The binder, an antibody Fv, covered a mixed surface on a bacterial DUF5615 domain-containing protein. An acidic patch lay at one side, a helix exposed hydrophobic side chains in the middle, and arginine-rich strands ran toward the C terminus.

Target sequence: MRILADENIDAQLVLELRNLGEDVVFIAELNPGIKDQEVFDIASVEKRILLTSDKDFGEIVFRQKKITEGVILLRLSGLSISNKISKLLTLIKDHKPEIPHSFSVVTKNNIRIRRR

Starting design: VH: QVQLVESGGGVVRPGRSLRLSCAASGFTFSSYAMNWVRQAPGKGLEWVAYINRKSSIIYYRDSVKGRFTISRDDSKNTLYLQMNSLRTEDTAVYYCARADFLFNENDFASLVMDVWGLGTTVTVSS VL: DIVMTQSPLSLSVTPGEPASISCRSSQSLVKRYAMNFLDWYLQKPGHSPQLLIYLVSTRFSGVPDRFSGSGSGTEYTLKISRVEAEDVGVYYCMQQVDTSITFGQGTKLEIK

All structures and outcomes here came from computational prediction, and none was measured in an experiment. Residues are numbered sequentially along each chain, not by an antibody scheme. Binder residues are marked VH or VL, and unmarked residues belong to the target.

## Mutant 1: VH K54D

Reversing a charge in CDR-H2 with VH K54D greatly improved predicted binding. The lysine had formed salt bridges with target D36 and D54. The aspartate instead lay against K35 and D36, making hydrogen bonds involving the backbone, while neighbouring VH R53 gained a salt bridge to D36.

An acid beside D36 would normally be unfavorable, but the nearby K35 and the arginine's new pairing may have outweighed the repulsion. This mutant became the working design.

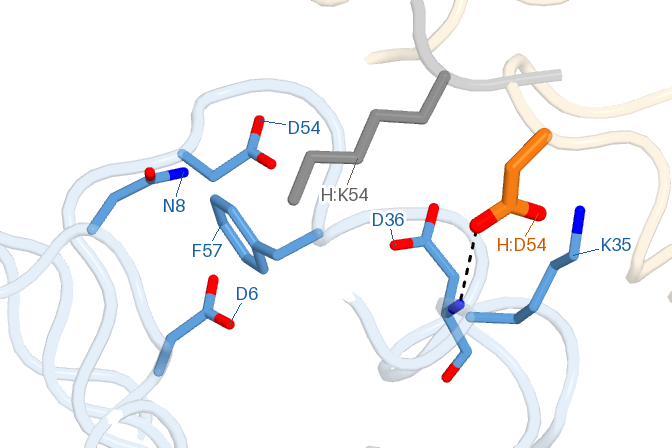
VH K54D near target K35, D36 and D54, with the old side chain gray, the new one orange and target residues blue. Each close-up shows one of several predicted models, with close polar atoms joined by dashes; the discussion ignores those that don't recur across predictions.

## Mutant 2: VH S56Q

Predicted binding was sharply reduced by VH S56Q. The serine had fitted against target K35 and Q37 and hydrogen-bonded to the Q37 backbone. The mutant could not be placed reliably on the target, so crowding by the longer glutamine was only a possible explanation. Serine stayed.

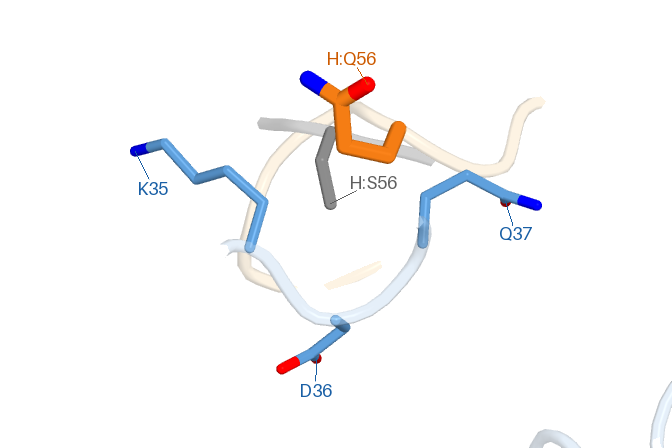
VH S56Q beside target K35, D36 and Q37.

## Mutant 3: VH F108D

In CDR-H3, VH F108D left predicted binding essentially unchanged. Packing against target R114 gave way to a salt bridge with it, while adjacent VH D107 lost its bridge to R112. Gains and losses may have cancelled, and the replacement was set aside.

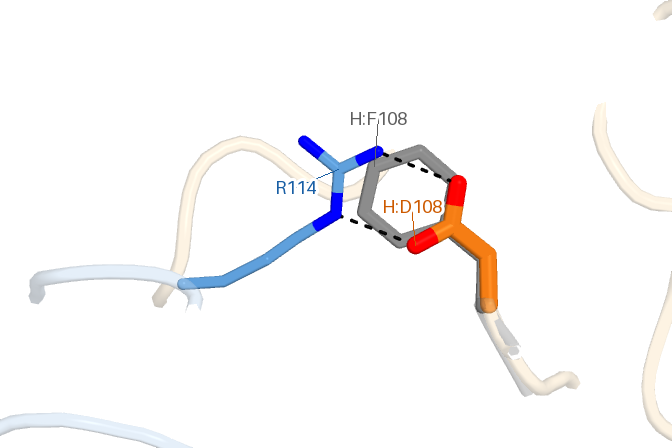
VH F108D beside target R114.

## Mutant 4: VH R53Q

VH R53Q greatly reduced predicted binding. The arginine had formed salt bridges across the acidic patch of target D36, D54 and D56, which neutral glutamine cannot do. No dependable model of the complex emerged, but lost charge pairing was a likely cause. Arginine was retained.

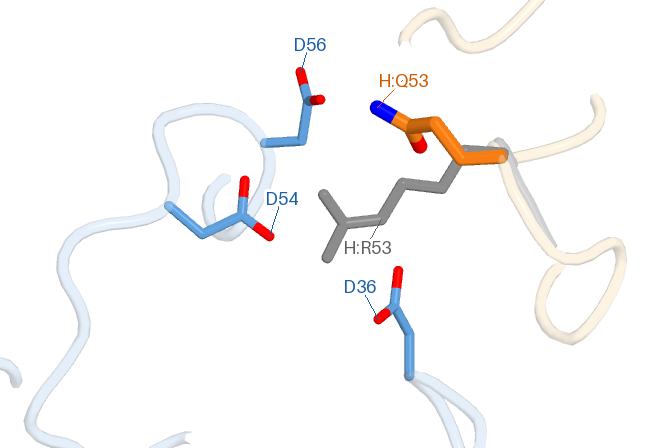
VH R53Q, laid onto the working design's pose, near target D36, D54 and D56.

## Mutant 5: VH F108D and VL Q96N

Pairing VH F108D with VL Q96N made no appreciable difference to predicted binding. The aspartate reached both target R112 and R114, though VH D107 again lost R112. VL Q96 had no stable contact, and the shorter asparagine only grazed R63. The working design stood.

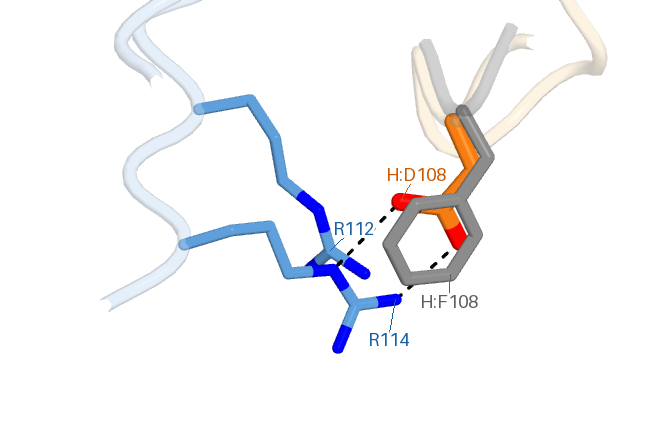
VH F108D with target R112 and R114.

## Mutant 6: VH I57Q

With VH I57Q, predicted binding was strongly reduced. Isoleucine had rested on target Q37 and I60. Glutamine still touched I60 and added hydrogen bonds to Q37 and Q64, while VH N52 lost its bond to D36. Polar groups must shed water to bond at an interface, so the new bonds may have been poor compensation for a hydrophobic contact. Isoleucine was kept.

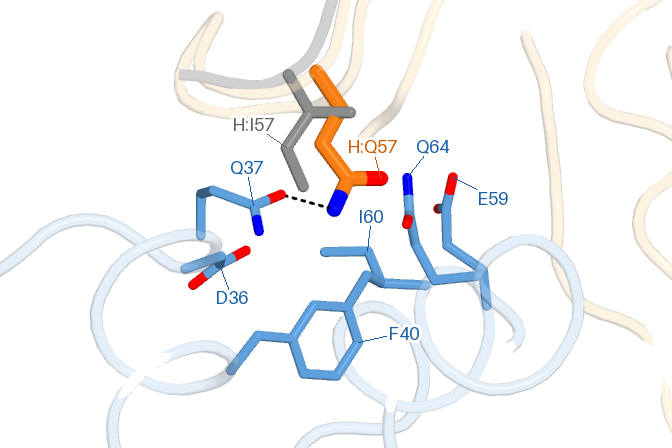
VH I57Q among target Q37, I60 and Q64.

## Mutant 7: VH Y50W and VH Y59N

Together, VH Y50W and VH Y59N reduced predicted binding. Tryptophan made fuller contact with target E59 than its predecessor had. However, VH Y59 had lain against R63 and hydrogen-bonded to Q64, and asparagine scarcely reached either. The shorter reach was a plausible cause, although neither replacement was tested alone. Both were dropped.

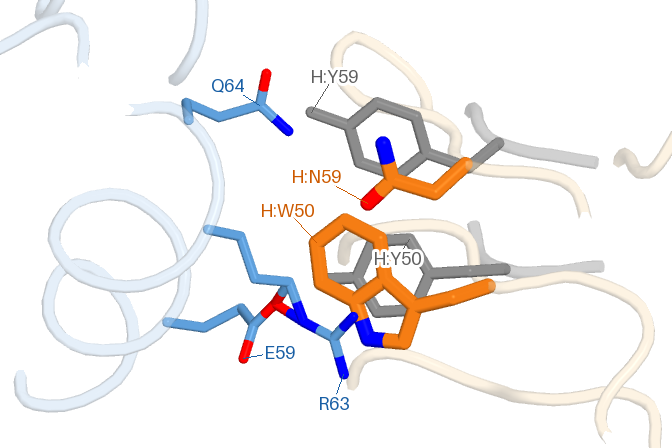
VH Y50W and VH Y59N near target E59, R63 and Q64.

## Mutant 8: VH F108D and VL R32D

Predicted binding was about the same when VH F108D accompanied VL R32D. In CDR-L1, the arginine had sat near the like charges of target K65 and R116. Aspartate formed a salt bridge with R116 but gave up packing on K65 and a hydrogen bond to the F62 backbone, perhaps an even trade. VH D108 paired with R112 and R114 as VH D107 lost R112. Neither replacement was adopted here.

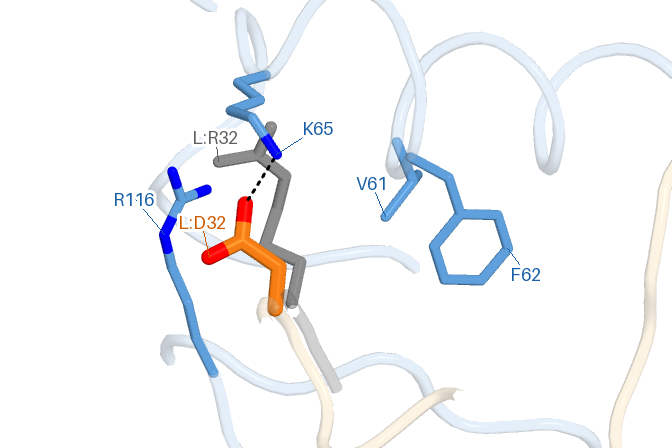
VL R32D near target F62, K65 and R116.

## Mutant 9: VH F108D, VL R32D and VL Q96N

Combining VH F108D, VL R32D and VL Q96N also left predicted binding effectively unchanged. The aspartates paired with target R114 and R116 respectively, and the asparagine hydrogen-bonded to R63. Losing the old VL R32 contacts and the bridge from VH D107 to R112 may have offset these additions. The working design remained as it was.

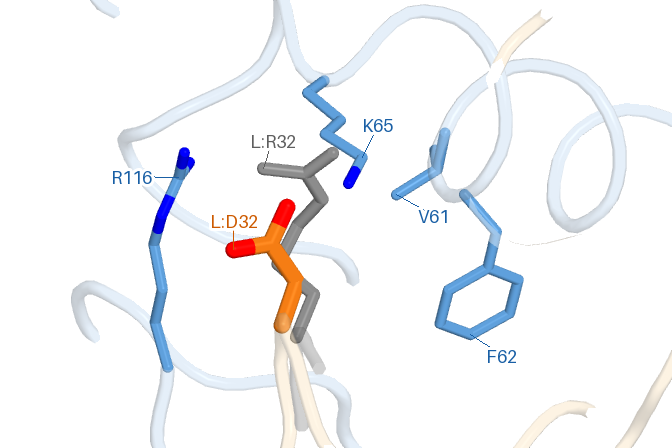
VL R32D with target V61, F62, K65 and R116.

## Mutant 10: VL Y33N and VL F37Y

The replacements VL Y33N and VL F37Y greatly reduced predicted binding. VL Y33 had nestled among target V61, F62, S102, F103 and R114 through R116, whereas asparagine touched only R114. Either ring at VL position 37 contacted F62, but VL R32 and VL M35 lost their contacts with it. Removal of the broadly packed tyrosine seemed the likelier cause, and the pair was discarded.

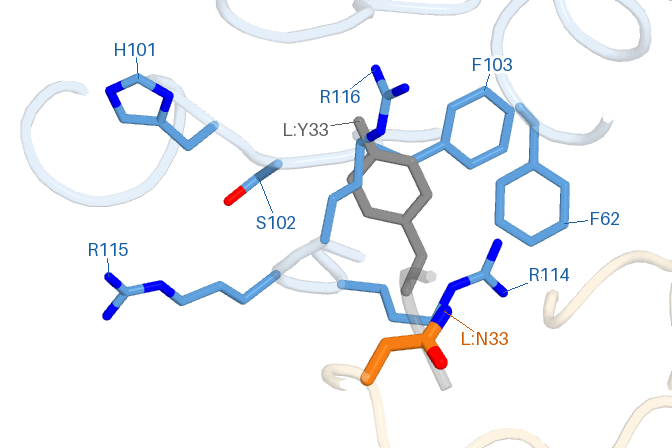
VL Y33N among target F62, S102, F103 and R114 through R116.

## Mutant 11: VH F108D, VH A109L and VL K31N

The combination of VH F108D, VH A109L and VL K31N improved predicted binding. VH A109 had lacked a stable contact, but the larger leucine reached target K55 and F62, while VH F101 lost F62 and gained D56. VH D108 bridged R112 and R114, and VL N31 merely brushed F62 where lysine had made no lasting contact.

Since VH F108D alone had been neutral, added hydrophobic packing was a reasonable explanation, though the leucine's effect was not isolated. All three entered the working design.

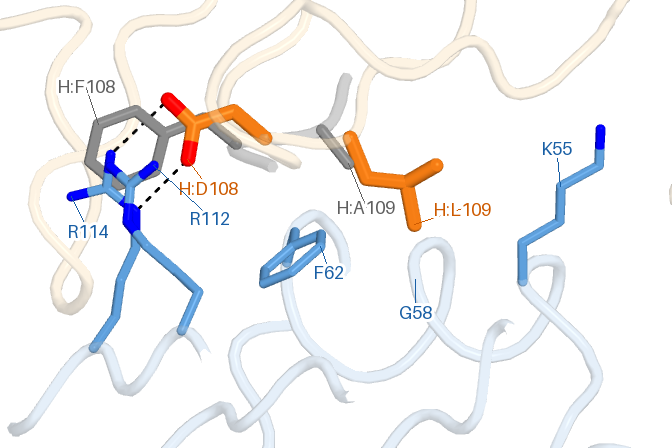
VH F108D and VH A109L near target K55, F62, R112 and R114.

## Mutant 12: VL R32Q, VL Y33I and VL I101W

Predicted binding was reduced by VL R32Q, VL Y33I and VL I101W together. Glutamine stayed against target K65 but lost R116, and tryptophan preserved the contact with R63. VL I33 touched F62, R114 and R115 without reaching V61, S102 or F103, suggesting that hydrophobicity could not substitute for the ring's breadth. Salt bridges from VH to D36 and K55 also disappeared, so the cause remained uncertain. None was kept.

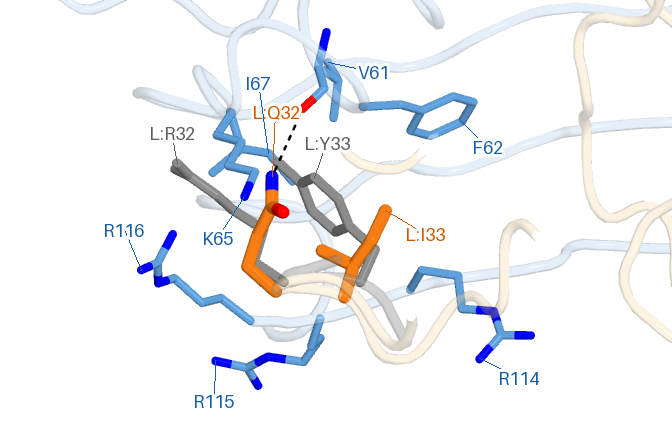
VL Y33I and VL R32Q near target V61, F62, K65 and R114.

## Mutant 13: VH F103Q

VH F103Q reduced predicted binding. The phenylalanine had packed against target K55, L73 and R75. Glutamine offered only a hydrogen bond to R75, and VH D107 lost its salt bridge there. Lysine and arginine have long nonpolar stems, which together with L73 probably suited a ring better than an amide. Phenylalanine stayed.

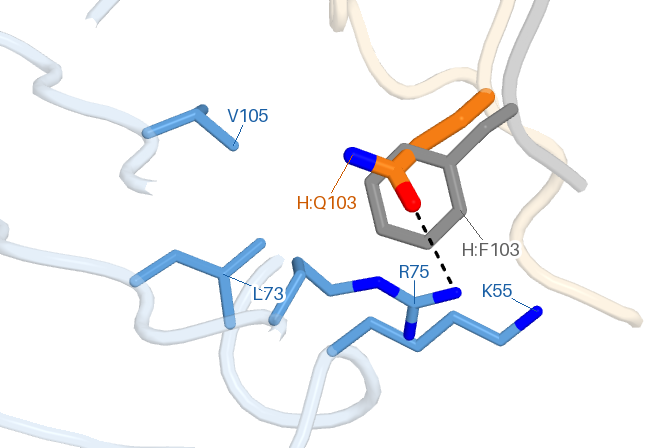
VH F103Q among target K55, L73, R75 and V105.

## Mutant 14: VL N31S

After VL N31S, predicted binding was practically unchanged. Asparagine had skimmed target F62, and serine made similarly faint contact with F62 and K65. This peripheral position seemed to accept either small polar residue, and asparagine remained.

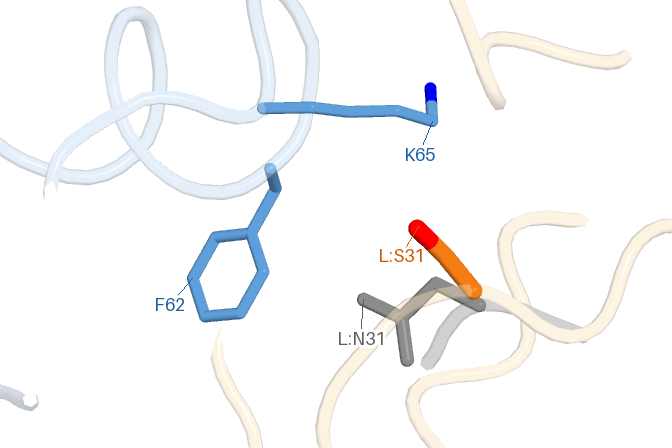
VL N31S beside target F62 and K65.

## Mutant 15: VL R32S and VL Y33I

Introducing VL R32S with VL Y33I reduced predicted binding. Serine lost the arginine's hold on target K65 and hardly reached R115 or R116. Isoleucine retained only the packing on F62 and R114. This again suggested a need for the tyrosine, although it was never replaced alone. The pair was rejected.

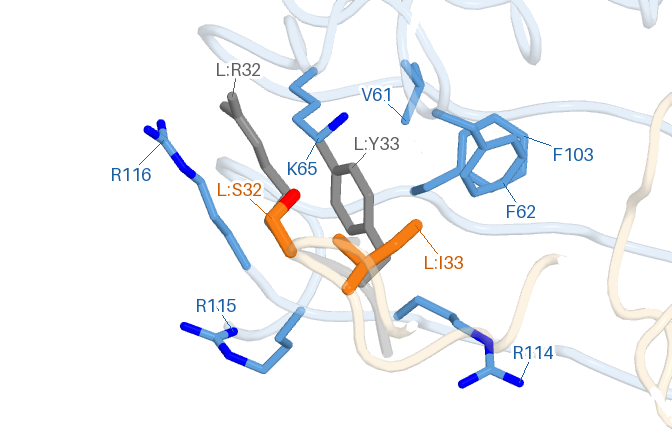
VL Y33I and VL R32S near target F62, K65, F103 and R114 through R116.

## Mutant 16: VL R32D and VL A34G

Introducing VL R32D with VL A34G improved predicted binding. Aspartate gave up the contacts with target K65 but turned a like-charge encounter with R116 into a salt bridge. Alanine had only grazed R114, whereas glycine made a backbone hydrogen bond to it.

Glycine's flexibility may have let the loop settle against these arginines. VL R32D had brought no gain in earlier combinations, but the background now differed, so neither replacement could take sole credit. Both were carried forward.

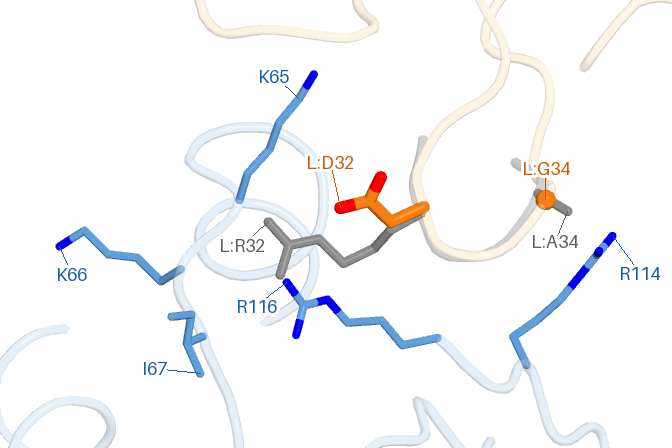
VL R32D and VL A34G near target K65, R114 and R116.

## What the predictions favored

Mutant 16 was the best design overall, with greatly improved predicted binding over the start and a confidently modelled interface. It carried VH K54D, VH F108D, VH A109L, VL K31N, VL R32D and VL A34G.

Final design: VH: QVQLVESGGGVVRPGRSLRLSCAASGFTFSSYAMNWVRQAPGKGLEWVAYINRDSSIIYYRDSVKGRFTISRDDSKNTLYLQMNSLRTEDTAVYYCARADFLFNENDDLSLVMDVWGLGTTVTVSS VL: DIVMTQSPLSLSVTPGEPASISCRSSQSLVNDYGMNFLDWYLQKPGHSPQLLIYLVSTRFSGVPDRFSGSGSGTEYTLKISRVEAEDVGVYYCMQQVDTSITFGQGTKLEIK

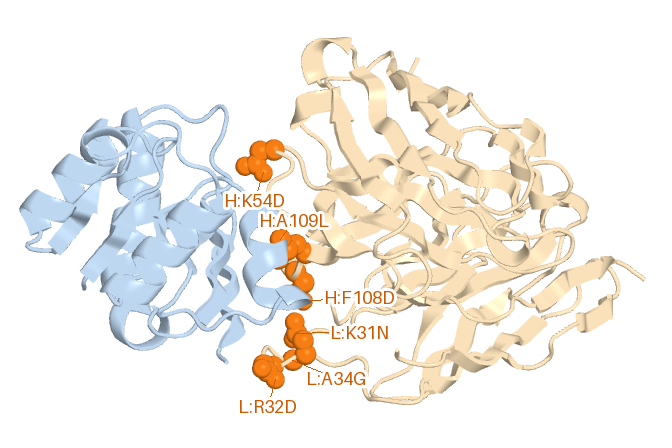
The whole final complex, with the target pale blue, the binder pale orange and side chains that differ from the start as orange spheres.

At the acidic patch, the predictions favored arginine at VH 53, with aspartate rather than lysine at VH 54 and a small serine at VH 56 beside target K35. Along the central helix, they favored hydrophobic VH I57 on I60 and designs with VH Y59 reaching R63 and Q64 and VH L109 on F62. Aromatic rings appeared to anchor the rest, with VH F103 against L73 and R75, and VL Y33 between F62 and the C terminus.

In the best model, acidic VH D107, VH D108 and VL D32 met the target's arginines, and flexible VL G34 bonded to R114. New salt bridges alone, however, did not reliably improve predicted binding. The predictions favored adding such charges around intact packing, while avoiding a neutral residue at VH 53, a longer one at VH 56, polar amides at VH 57 or VH 103, and smaller substitutes for VH Y59 and VL Y33.